The target is an EF-hand domain-containing protein from Streptomyces.

Target sequence: MTGNRSRTRSKGDGAMEGESDACTEVRAAFGRFDTDDDWLLDMSEFGRALARLTGRDRSPQEVERLFLVADVDGDGLISLPEFEDCVTQARCSRSG

Starting binder sequence: SMRDEMYAAIGRVKSLIGRVVKLQDEEAAKEVLRLAKEIKRRLPGAVKGAIRLLRRNREMLRRKGLEDYARFFSKIIKILEQ

Predicted starting complex, target first:
Amino acid sequence: MTGNRSRTRSKGDGAMEGESDACTEVRAAFGRFDTDDDWLLDMSEFGRALARLTGRDRSPQEVERLFLVADVDGDGLISLPEFEDCVTQARCSRSG
Amino acid sequence: SMRDEMYAAIGRVKSLIGRVVKLQDEEAAKEVLRLAKEIKRRLPGAVKGAIRLLRRNREMLRRKGLEDYARFFSKIIKILEQ
């Protein structure tokens, strides 16, 4: 299902940048660093995707700690849902 | 969209595999096989990711001494590679 087209009514409104949600932004960052097109991020790609979304570079040690928490299954790879959860937690901690 | 379906399929495979490794969930193992066949048939762009997940977690299963599950994952990988 292409929810983007059916929800936006884009034919009349032009740019819809004001409607972008956190999921769309997060998905774009994930896809940008999924260099193998296998729908998964390794730890290096994960750290770069986080830096893009947060505007903040992190030490390799901090990236590793966040990666281990986000990689719920412990297999060294991050799926989009795991990445989305990680970003949500990081944003909630910082905001709140 | 096709991208959304691939993200969802890989996420679901990963989650099911995690239940196999952590809980030895036999029903999850059967579902991994069923989903892998669906991925091969409908979502060939996700085959590479599914194989990568199965290989990584097969190694974890071996380290835990769960050889029957590891061999089951090997069979799924062969199906995906055909």
């Amino acid at each position: 299902m292409t929810g983007n087209r059916s929800r936006t009514r884009s034919k009349g409104d032009g740019a819809m940048e004001g409607e972008s949600d956190a999921c769309t932004e997060v998905r774009a960052a994930f896809g940008r660093f999924d260099t193998d097109d296998d729908w998964l991020l390794d730890m290096s790609e994960f750290g770069r995707a986080l830096a893009r979304l947060t505007g903040r570079d992190r030490s390799p040690q901090e990236v590793e700690r966040l990666f281990l928490v986000a990689d719920v299954d412990g297999d060294g790879l991050i799926s989009l849902p795991e990445f989305e959860d990680c970003v949500t937690q990081a944003r909630c901690s910082r905001s709140g | 969209s096709m991208r959304d379906e691939m993200y969802a399929a890989i996420g679901r495979v990963k989650s099911l595999i995690g239940r196999v490794v952590k809980l030895q969930d036999e029903e999850a193992a059967k579902e991994v096989l069923r989903l892998a066949k669906e991925i091969k048939r409908r979502l060939p762009g996700a085959v590479k990711g599914a194989i990568r997940l199965l290989r990584r977690n097969r190694e974890m299963l071996r380290r835990k001494g769960l050889e029957d599950y590891a061999r089951f994952f090997s069979k799924i990988i062969k199906i995906l590679e055909q």

All structures and outcomes described here are computed predictions, and none has been measured.

## Variant 1

Q: Does editing the binder's glycine 11 to alanine cost affinity for the target?

A: No, it gains predicted affinity, and the edit is carried forward. Gly11, in helix 1, only grazes the target's Ser79 and Pro81, whereas alanine rests against Pro81. Its methyl group probably fills a small gap and may steady the helix. Elsewhere, binder Arg52 gains a salt bridge to target Asp42, and binder Arg56 a hydrogen bond to the backbone of target Gly76.

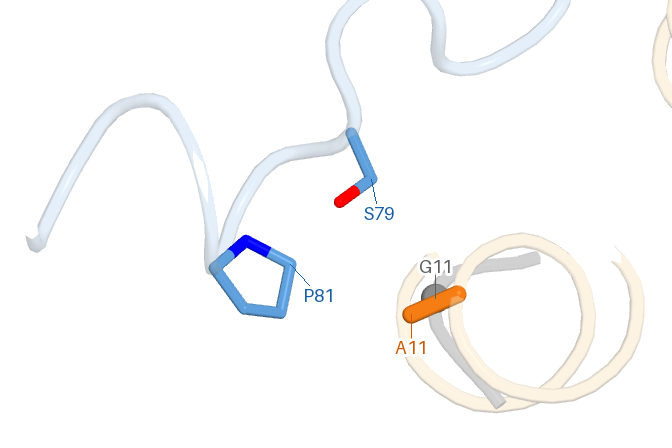
Glycine 11 to alanine beside target Ser79 and Pro81, with the old side chain gray, the new one orange and target residues blue. Throughout, dashed lines are the polar contacts of just the one model drawn; the discussion ignores those that don't recur across predictions.

## Variant 2

Q: With methionine 6 to phenylalanine, lysine 48 to aspartate and glycine 49 to methionine, is binding tightened or loosened?

A: Greatly loosened, by prediction, with no reliable placement on the target. Previously, Met6 in helix 1 lay against target Trp39. In helix 3, Lys48 hydrogen-bonded to the backbone of target Asp36 and touched Asp38, while Gly49 skimmed target Asp38 and Leu40. An aspartate may be repelled by this acidic loop and a methionine may crowd it, but the edits' effects cannot be separated.

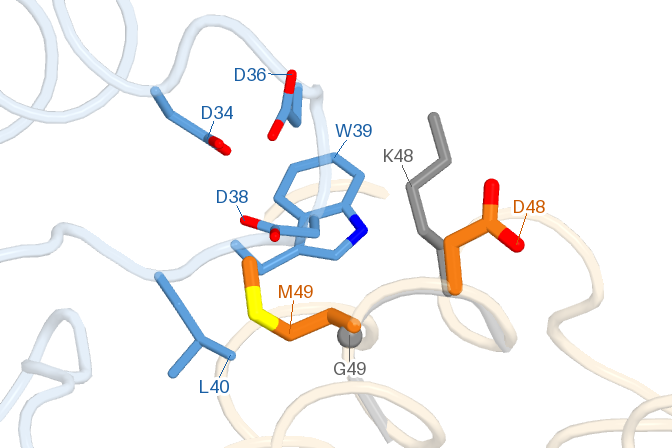
Lysine 48 to aspartate and glycine 49 to methionine, overlaid on the earlier pose near target Asp36, Asp38 and Leu40.

## Variant 3

Q: What is the verdict on serine 15 to alanine, lysine 22 to glutamine and leucine 53 to tyrosine?

A: Strongly detrimental in the model, which finds no convincing complex. In helix 1, Ser15 and Lys22 bordered target Asp73, the lysine also hydrogen-bonding to the backbone of target Val72. Leu53, in helix 3, nestled against target Leu40 and Leu77. Tyrosine may be too bulky there, though losing a positive charge could also contribute.

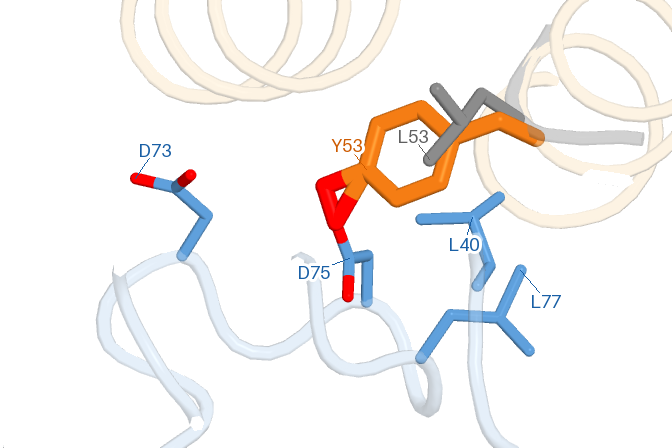
Leucine 53 to tyrosine, with target Leu40, Asp73, Asp75 and Leu77.

## Variant 4

Q: Does the variant with arginine 3 to lysine, methionine 6 to leucine and arginine 56 to proline outperform the best design so far?

A: No, it is predicted to underperform. Both helix 1 replacements keep their contact with target Trp39. Arg56, however, bonded to the backbone of target Gly76 and leaned on Leu77, while proline scarcely reaches target Asp75. Nearby, binder Met60 loses target Gly74 and Asp75, suggesting that proline distorts helix 3. Binder Asp4 also comes close to the like-charged target Glu19.

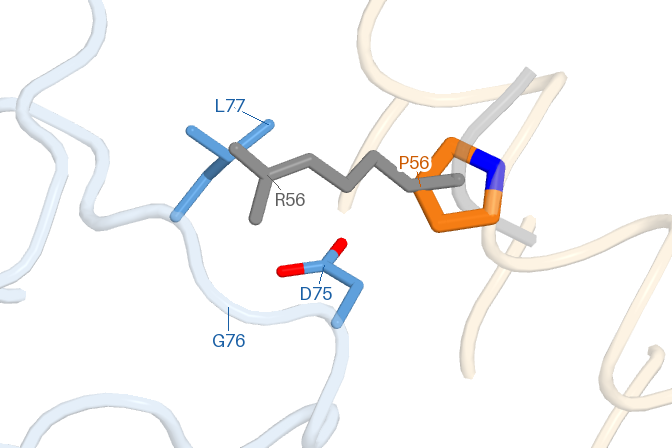
Arginine 56 to proline, with target Asp75, Gly76 and Leu77.

## Variant 5

Q: Does the glycine 18 to valine variant lose affinity?

A: Yes, predicted affinity is lost. Gly18, in helix 1, hardly met target Asp73, and valine now presses against it. Placing a nonpolar branch beside a carboxylate may unsettle the interface: binder Lys14 stops packing against target Leu77, and binder Arg52 loses its salt bridge to target Asp42. Binder Arg56 shifts its hydrogen bond from the backbone of target Gly76 to that of Asp75.

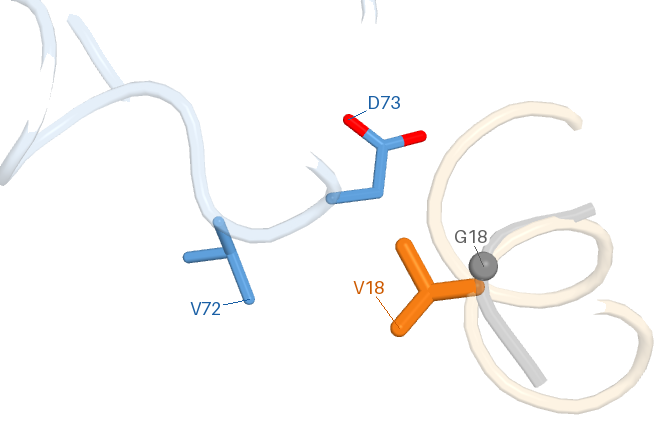
Glycine 18 to valine, with target Val72 and Asp73.

## Variant 6

Q: Do glycine 45 to valine, lysine 48 to histidine and arginine 52 to isoleucine tighten or loosen binding?

A: They loosen modelled binding considerably. All three lie in helix 3. Valine keeps the backbone hydrogen bond to target Trp39, but histidine only brushes target Asp36 and Asp38, losing lysine's hydrogen bond. Isoleucine touches target Asp38 without replacing arginine's salt bridges to Asp38 and Asp42. Removing two positive charges from beside this acidic loop is a plausible cause.

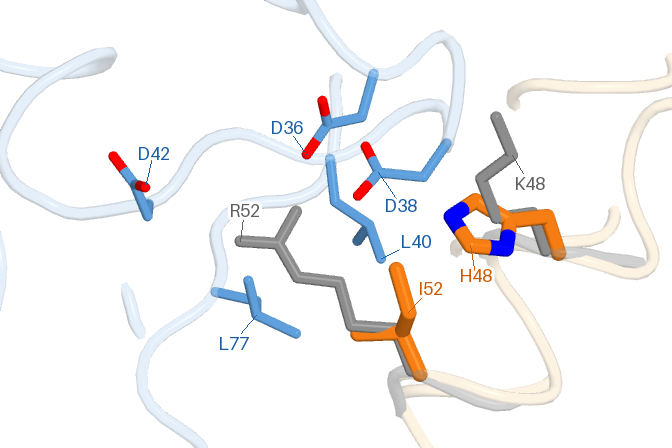
Arginine 52 to isoleucine and lysine 48 to histidine, with target Asp36, Asp38 and Asp42.

## Variant 7

Q: What is the verdict on alanine 11 to arginine, lysine 14 to histidine and arginine 52 to glutamate?

A: Severely detrimental, by prediction, leaving no dependable bound structure. Lys14, in helix 1, formed salt bridges with target Asp71, Asp73, Asp75 and Glu82, which the shorter, mostly neutral histidine is unlikely to match. Glutamate brings negative charge toward target Asp38 and Asp42, and arginine may crowd target Pro81 where alanine fitted. Any of these could contribute.

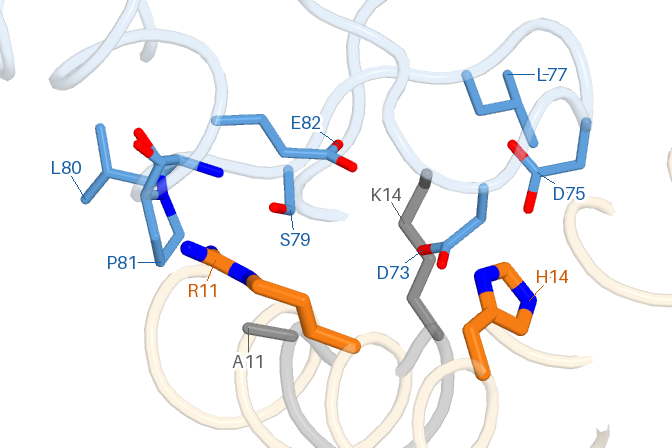
Lysine 14 to histidine and alanine 11 to arginine, overlaid on the earlier pose near target Asp73, Asp75, Pro81 and Glu82.

## Variant 8

Q: With glycine 45 to glutamine, leucine 61 to alanine and glutamate 67 to lysine, does the binder outperform the best design so far?

A: Yes, it is predicted to, and all three edits are carried forward. Gln45 keeps glycine's backbone hydrogen bond to target Trp39. Positions 61 (helix 3) and 67 (helix 4) have no lasting target contact before or after. Binder Lys14 gains contact with target Leu40 and binder Arg56 bonds to the backbone of target Asp75, while binder Leu53 loses target Leu77. The edited residues' contacts do not explain the gain, though a steadier helix or a more positive charge facing an acidic target might.

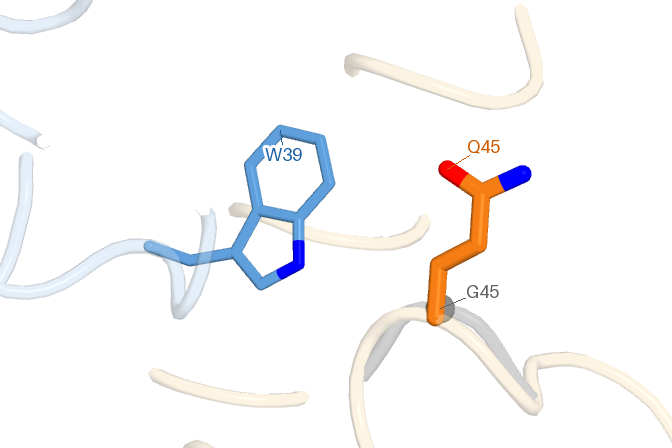
Glycine 45 to glutamine, with target Trp39.

## Variant 9

Q: Is affinity lost with isoleucine 17 to leucine, arginine 34 to alanine and phenylalanine 72 to histidine?

A: No, predicted affinity is preserved, though the edits are not kept. These binder positions, in helices 1, 2 and 4, engage the target in neither form. Some contacts shift at little apparent net cost, including loss of the hydrogen bond from binder Asn57 to target Asp75.

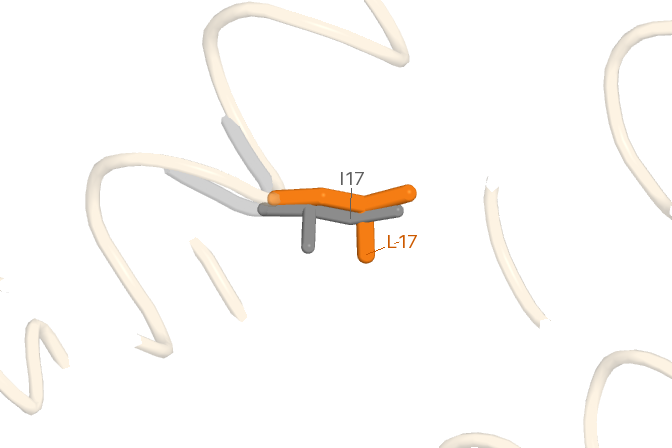
Isoleucine 17 to leucine, with no target residue near enough to draw.

## Variant 10

Q: With isoleucine 10 to leucine, lysine 48 to phenylalanine and arginine 52 to tyrosine, is binding tighter or looser?

A: Much looser, according to the model, which cannot settle on a binding arrangement. Ile10, in helix 1, sat against target Trp39 and Leu40, and leucine changes that side chain's shape. The aromatic rings replace positive groups that served target Asp36, Asp38 and Asp42. As in variant 6, lost charge is a likely but unisolated cause.

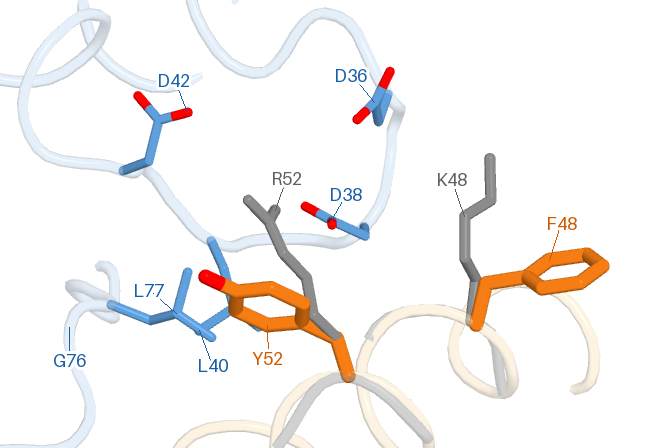
Arginine 52 to tyrosine and lysine 48 to phenylalanine, overlaid on the earlier pose near target Asp36, Asp38 and Asp42.

## Variant 11

Q: What is the verdict on tyrosine 7 to histidine, lysine 14 to tyrosine and arginine 52 to leucine?

A: Highly detrimental to computed binding, with no trustworthy complex. Tyr7, in helix 1, covered target Phe30, Trp39 and Leu80, a hydrophobic patch that the smaller, more polar histidine probably suits less well. The other edits remove the charges that paired with both acidic target loops, so the blame cannot be apportioned.

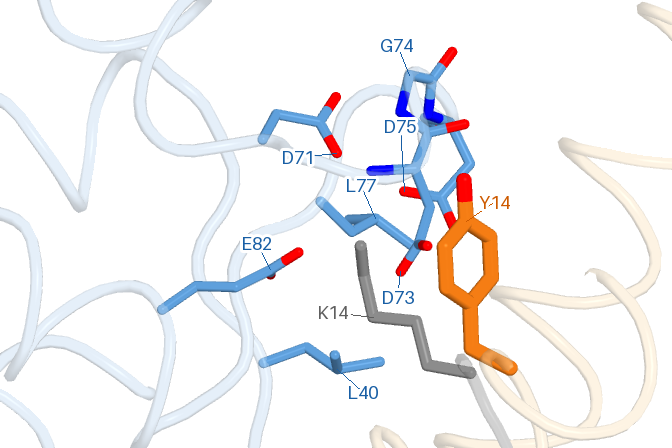
Lysine 14 to tyrosine, overlaid on the earlier pose near target Asp71, Asp73, Asp75 and Glu82.

## Variant 12

Q: Does combining aspartate 4 to glutamine, lysine 22 to asparagine and asparagine 57 to lysine beat the best design so far?

A: No, it underperforms in the prediction. In helix 3, Lys57 trades asparagine's hydrogen bond to target Asp75 for a salt bridge and bonds to the backbone of target Asp73. In helix 1, though, Gln4 gives up the salt bridge to target Arg27, and Asn22 loses touch with target Asp73. The losses seem to outweigh any benefit from the new pairing.

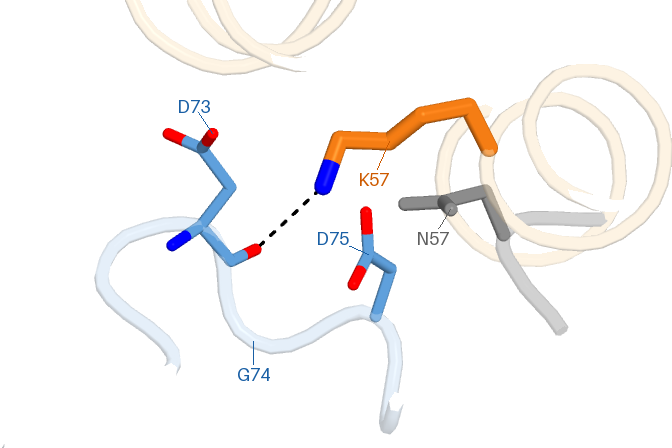
Asparagine 57 to lysine, with target Asp73, Gly74 and Asp75.

## Variant 13

Q: Does the valine 13 to phenylalanine variant lose affinity?

A: No, affinity is expected to hold about level, and the edit is not kept. Neither side chain at this helix 1 position makes sustained contact with the target, which may be why the bulk is tolerated. Binder Lys14 and Arg56 lose some packing, against target Leu40 and Asp75 respectively, without evident penalty.

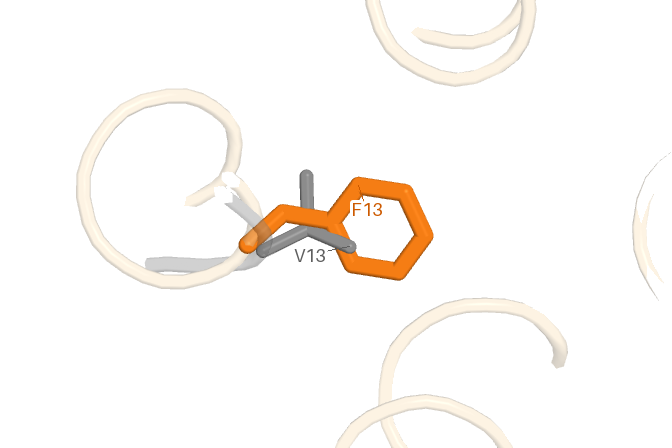
Valine 13 to phenylalanine, with no target residue within drawing range.

## Variant 14

Q: With lysine 14 to leucine, is binding tightened or loosened?

A: Sharply loosened, by prediction, and the binder has no well-defined place on the target. Lysine's hydrocarbon stem could lie along target Leu40 and Leu77 while its charged tip paired with target Asp71, Asp73, Asp75 and Glu82 and bonded to the Leu77 backbone. Leucine offers only hydrocarbon. This lone edit isolates the importance of Lys14 and suggests that its charge anchors the interface.

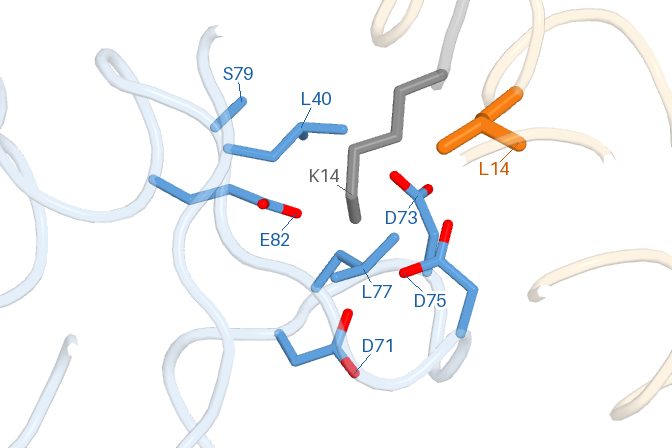
Lysine 14 to leucine, overlaid on the earlier pose near target Asp71, Asp73, Asp75 and Glu82.

## Variant 15

Q: What is the verdict on glutamate 81 to glutamine?

A: Neutral for predicted binding, so it is not adopted. This helix 4 position has no regular target contact with either residue. Removing one negative charge here apparently matters little.

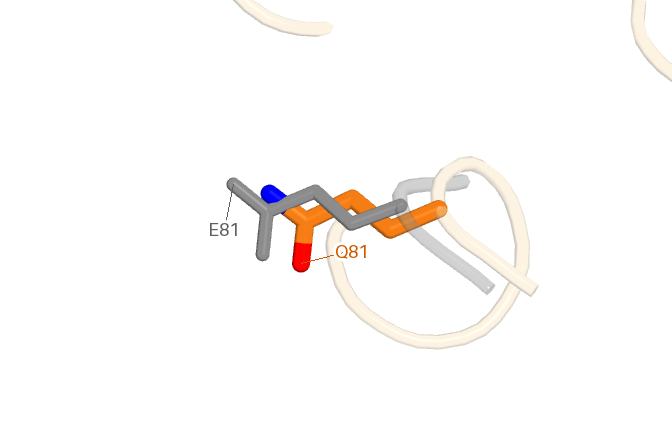
Glutamate 81 to glutamine, with no target residue close enough to show.

## Variant 16

Q: Does the lysine 30 to arginine variant outperform the best design so far?

A: No, they are predicted to perform alike, and lysine stays. The edit conserves charge at a helix 2 position where neither residue holds on to the target.

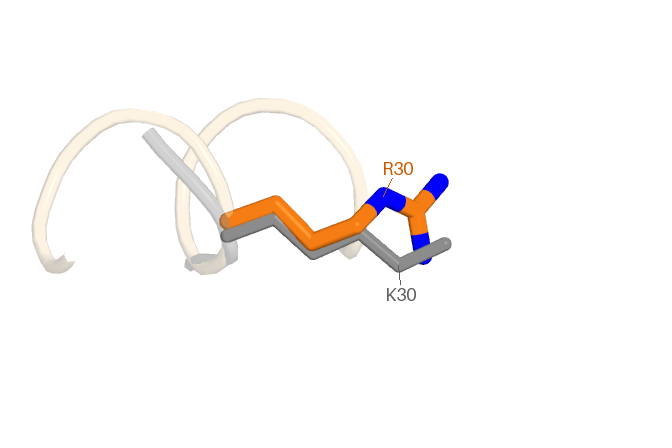
Lysine 30 to arginine, with no target residue near enough to appear.

## Variant 17

Q: Is affinity lost with methionine 6 to glutamine, tyrosine 7 to phenylalanine and alanine 11 to phenylalanine?

A: Yes, predicted affinity falls steeply. Along helix 1, Gln6 only skims target Trp39, which binder Arg3 also releases. Phe7 retains target Trp39 and Leu80 but loses Phe30. Phe11 still meets target Pro81, yet its ring may push the helix out of position. Weaker packing around Trp39 is a likely explanation, though no single edit can be blamed.

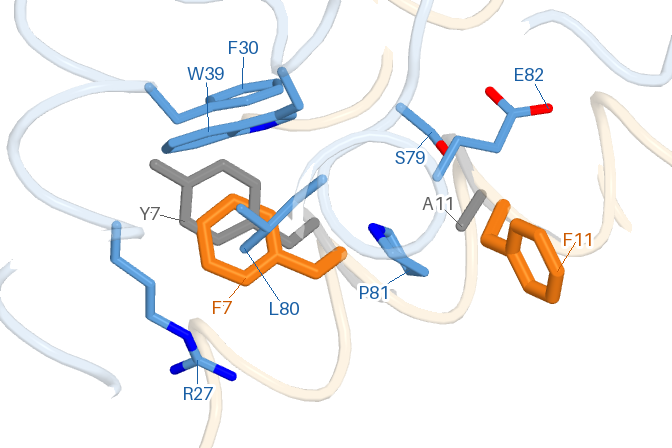
Tyrosine 7 and alanine 11 each to phenylalanine, with target Phe30, Trp39, Leu80 and Pro81.

## What the predictions favor

The best design overall is variant 8, predicted to bind far better than the start. It carries glycine 11 to alanine, glycine 45 to glutamine, leucine 61 to alanine and glutamate 67 to lysine.

Final binder sequence: SMRDEMYAAIARVKSLIGRVVKLQDEEAAKEVLRLAKEIKRRLPQAVKGAIRLLRRNREMARRKGLKDYARFFSKIIKILEQ

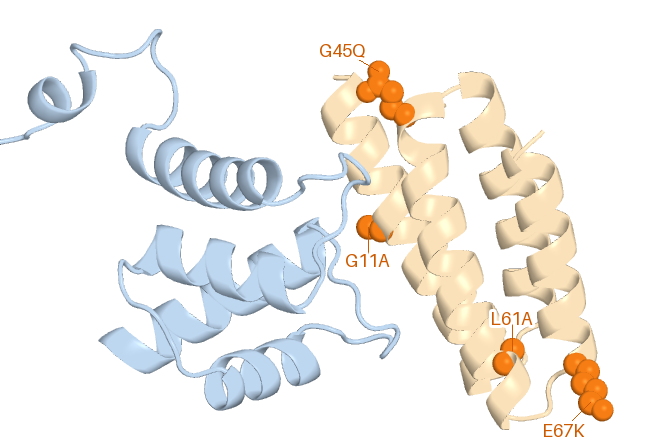
The final complex, with the target pale blue, the binder pale orange and side chains that differ from the start as orange spheres.

The predictions favor long, positive side chains facing the target's two acidic loops. Binder Lys14, amid target Asp71, Asp73, Asp75 and Glu82, has the clearest support. Binder Lys48 and Arg52 serve the loop containing target Asp36, Asp38 and Asp42, and binder Arg56 holds the backbone of target Asp75 and Gly76, although the evidence for these comes from combined edits.

They also favor close nonpolar packing: binder Met6, Tyr7 and Ile10 around target Trp39, binder Leu53 against target Leu40, and a small alanine at binder position 11 against target Pro81. The salt bridge from binder Asp4 to target Arg27 appears worth keeping.

On the binder, the predictions argue most directly against replacing Lys14 or putting valine at position 18. Less certainly, they disfavor uncharged or acidic residues at 48 and 52, bulky ones at 11, 49 and 53, and proline at 56.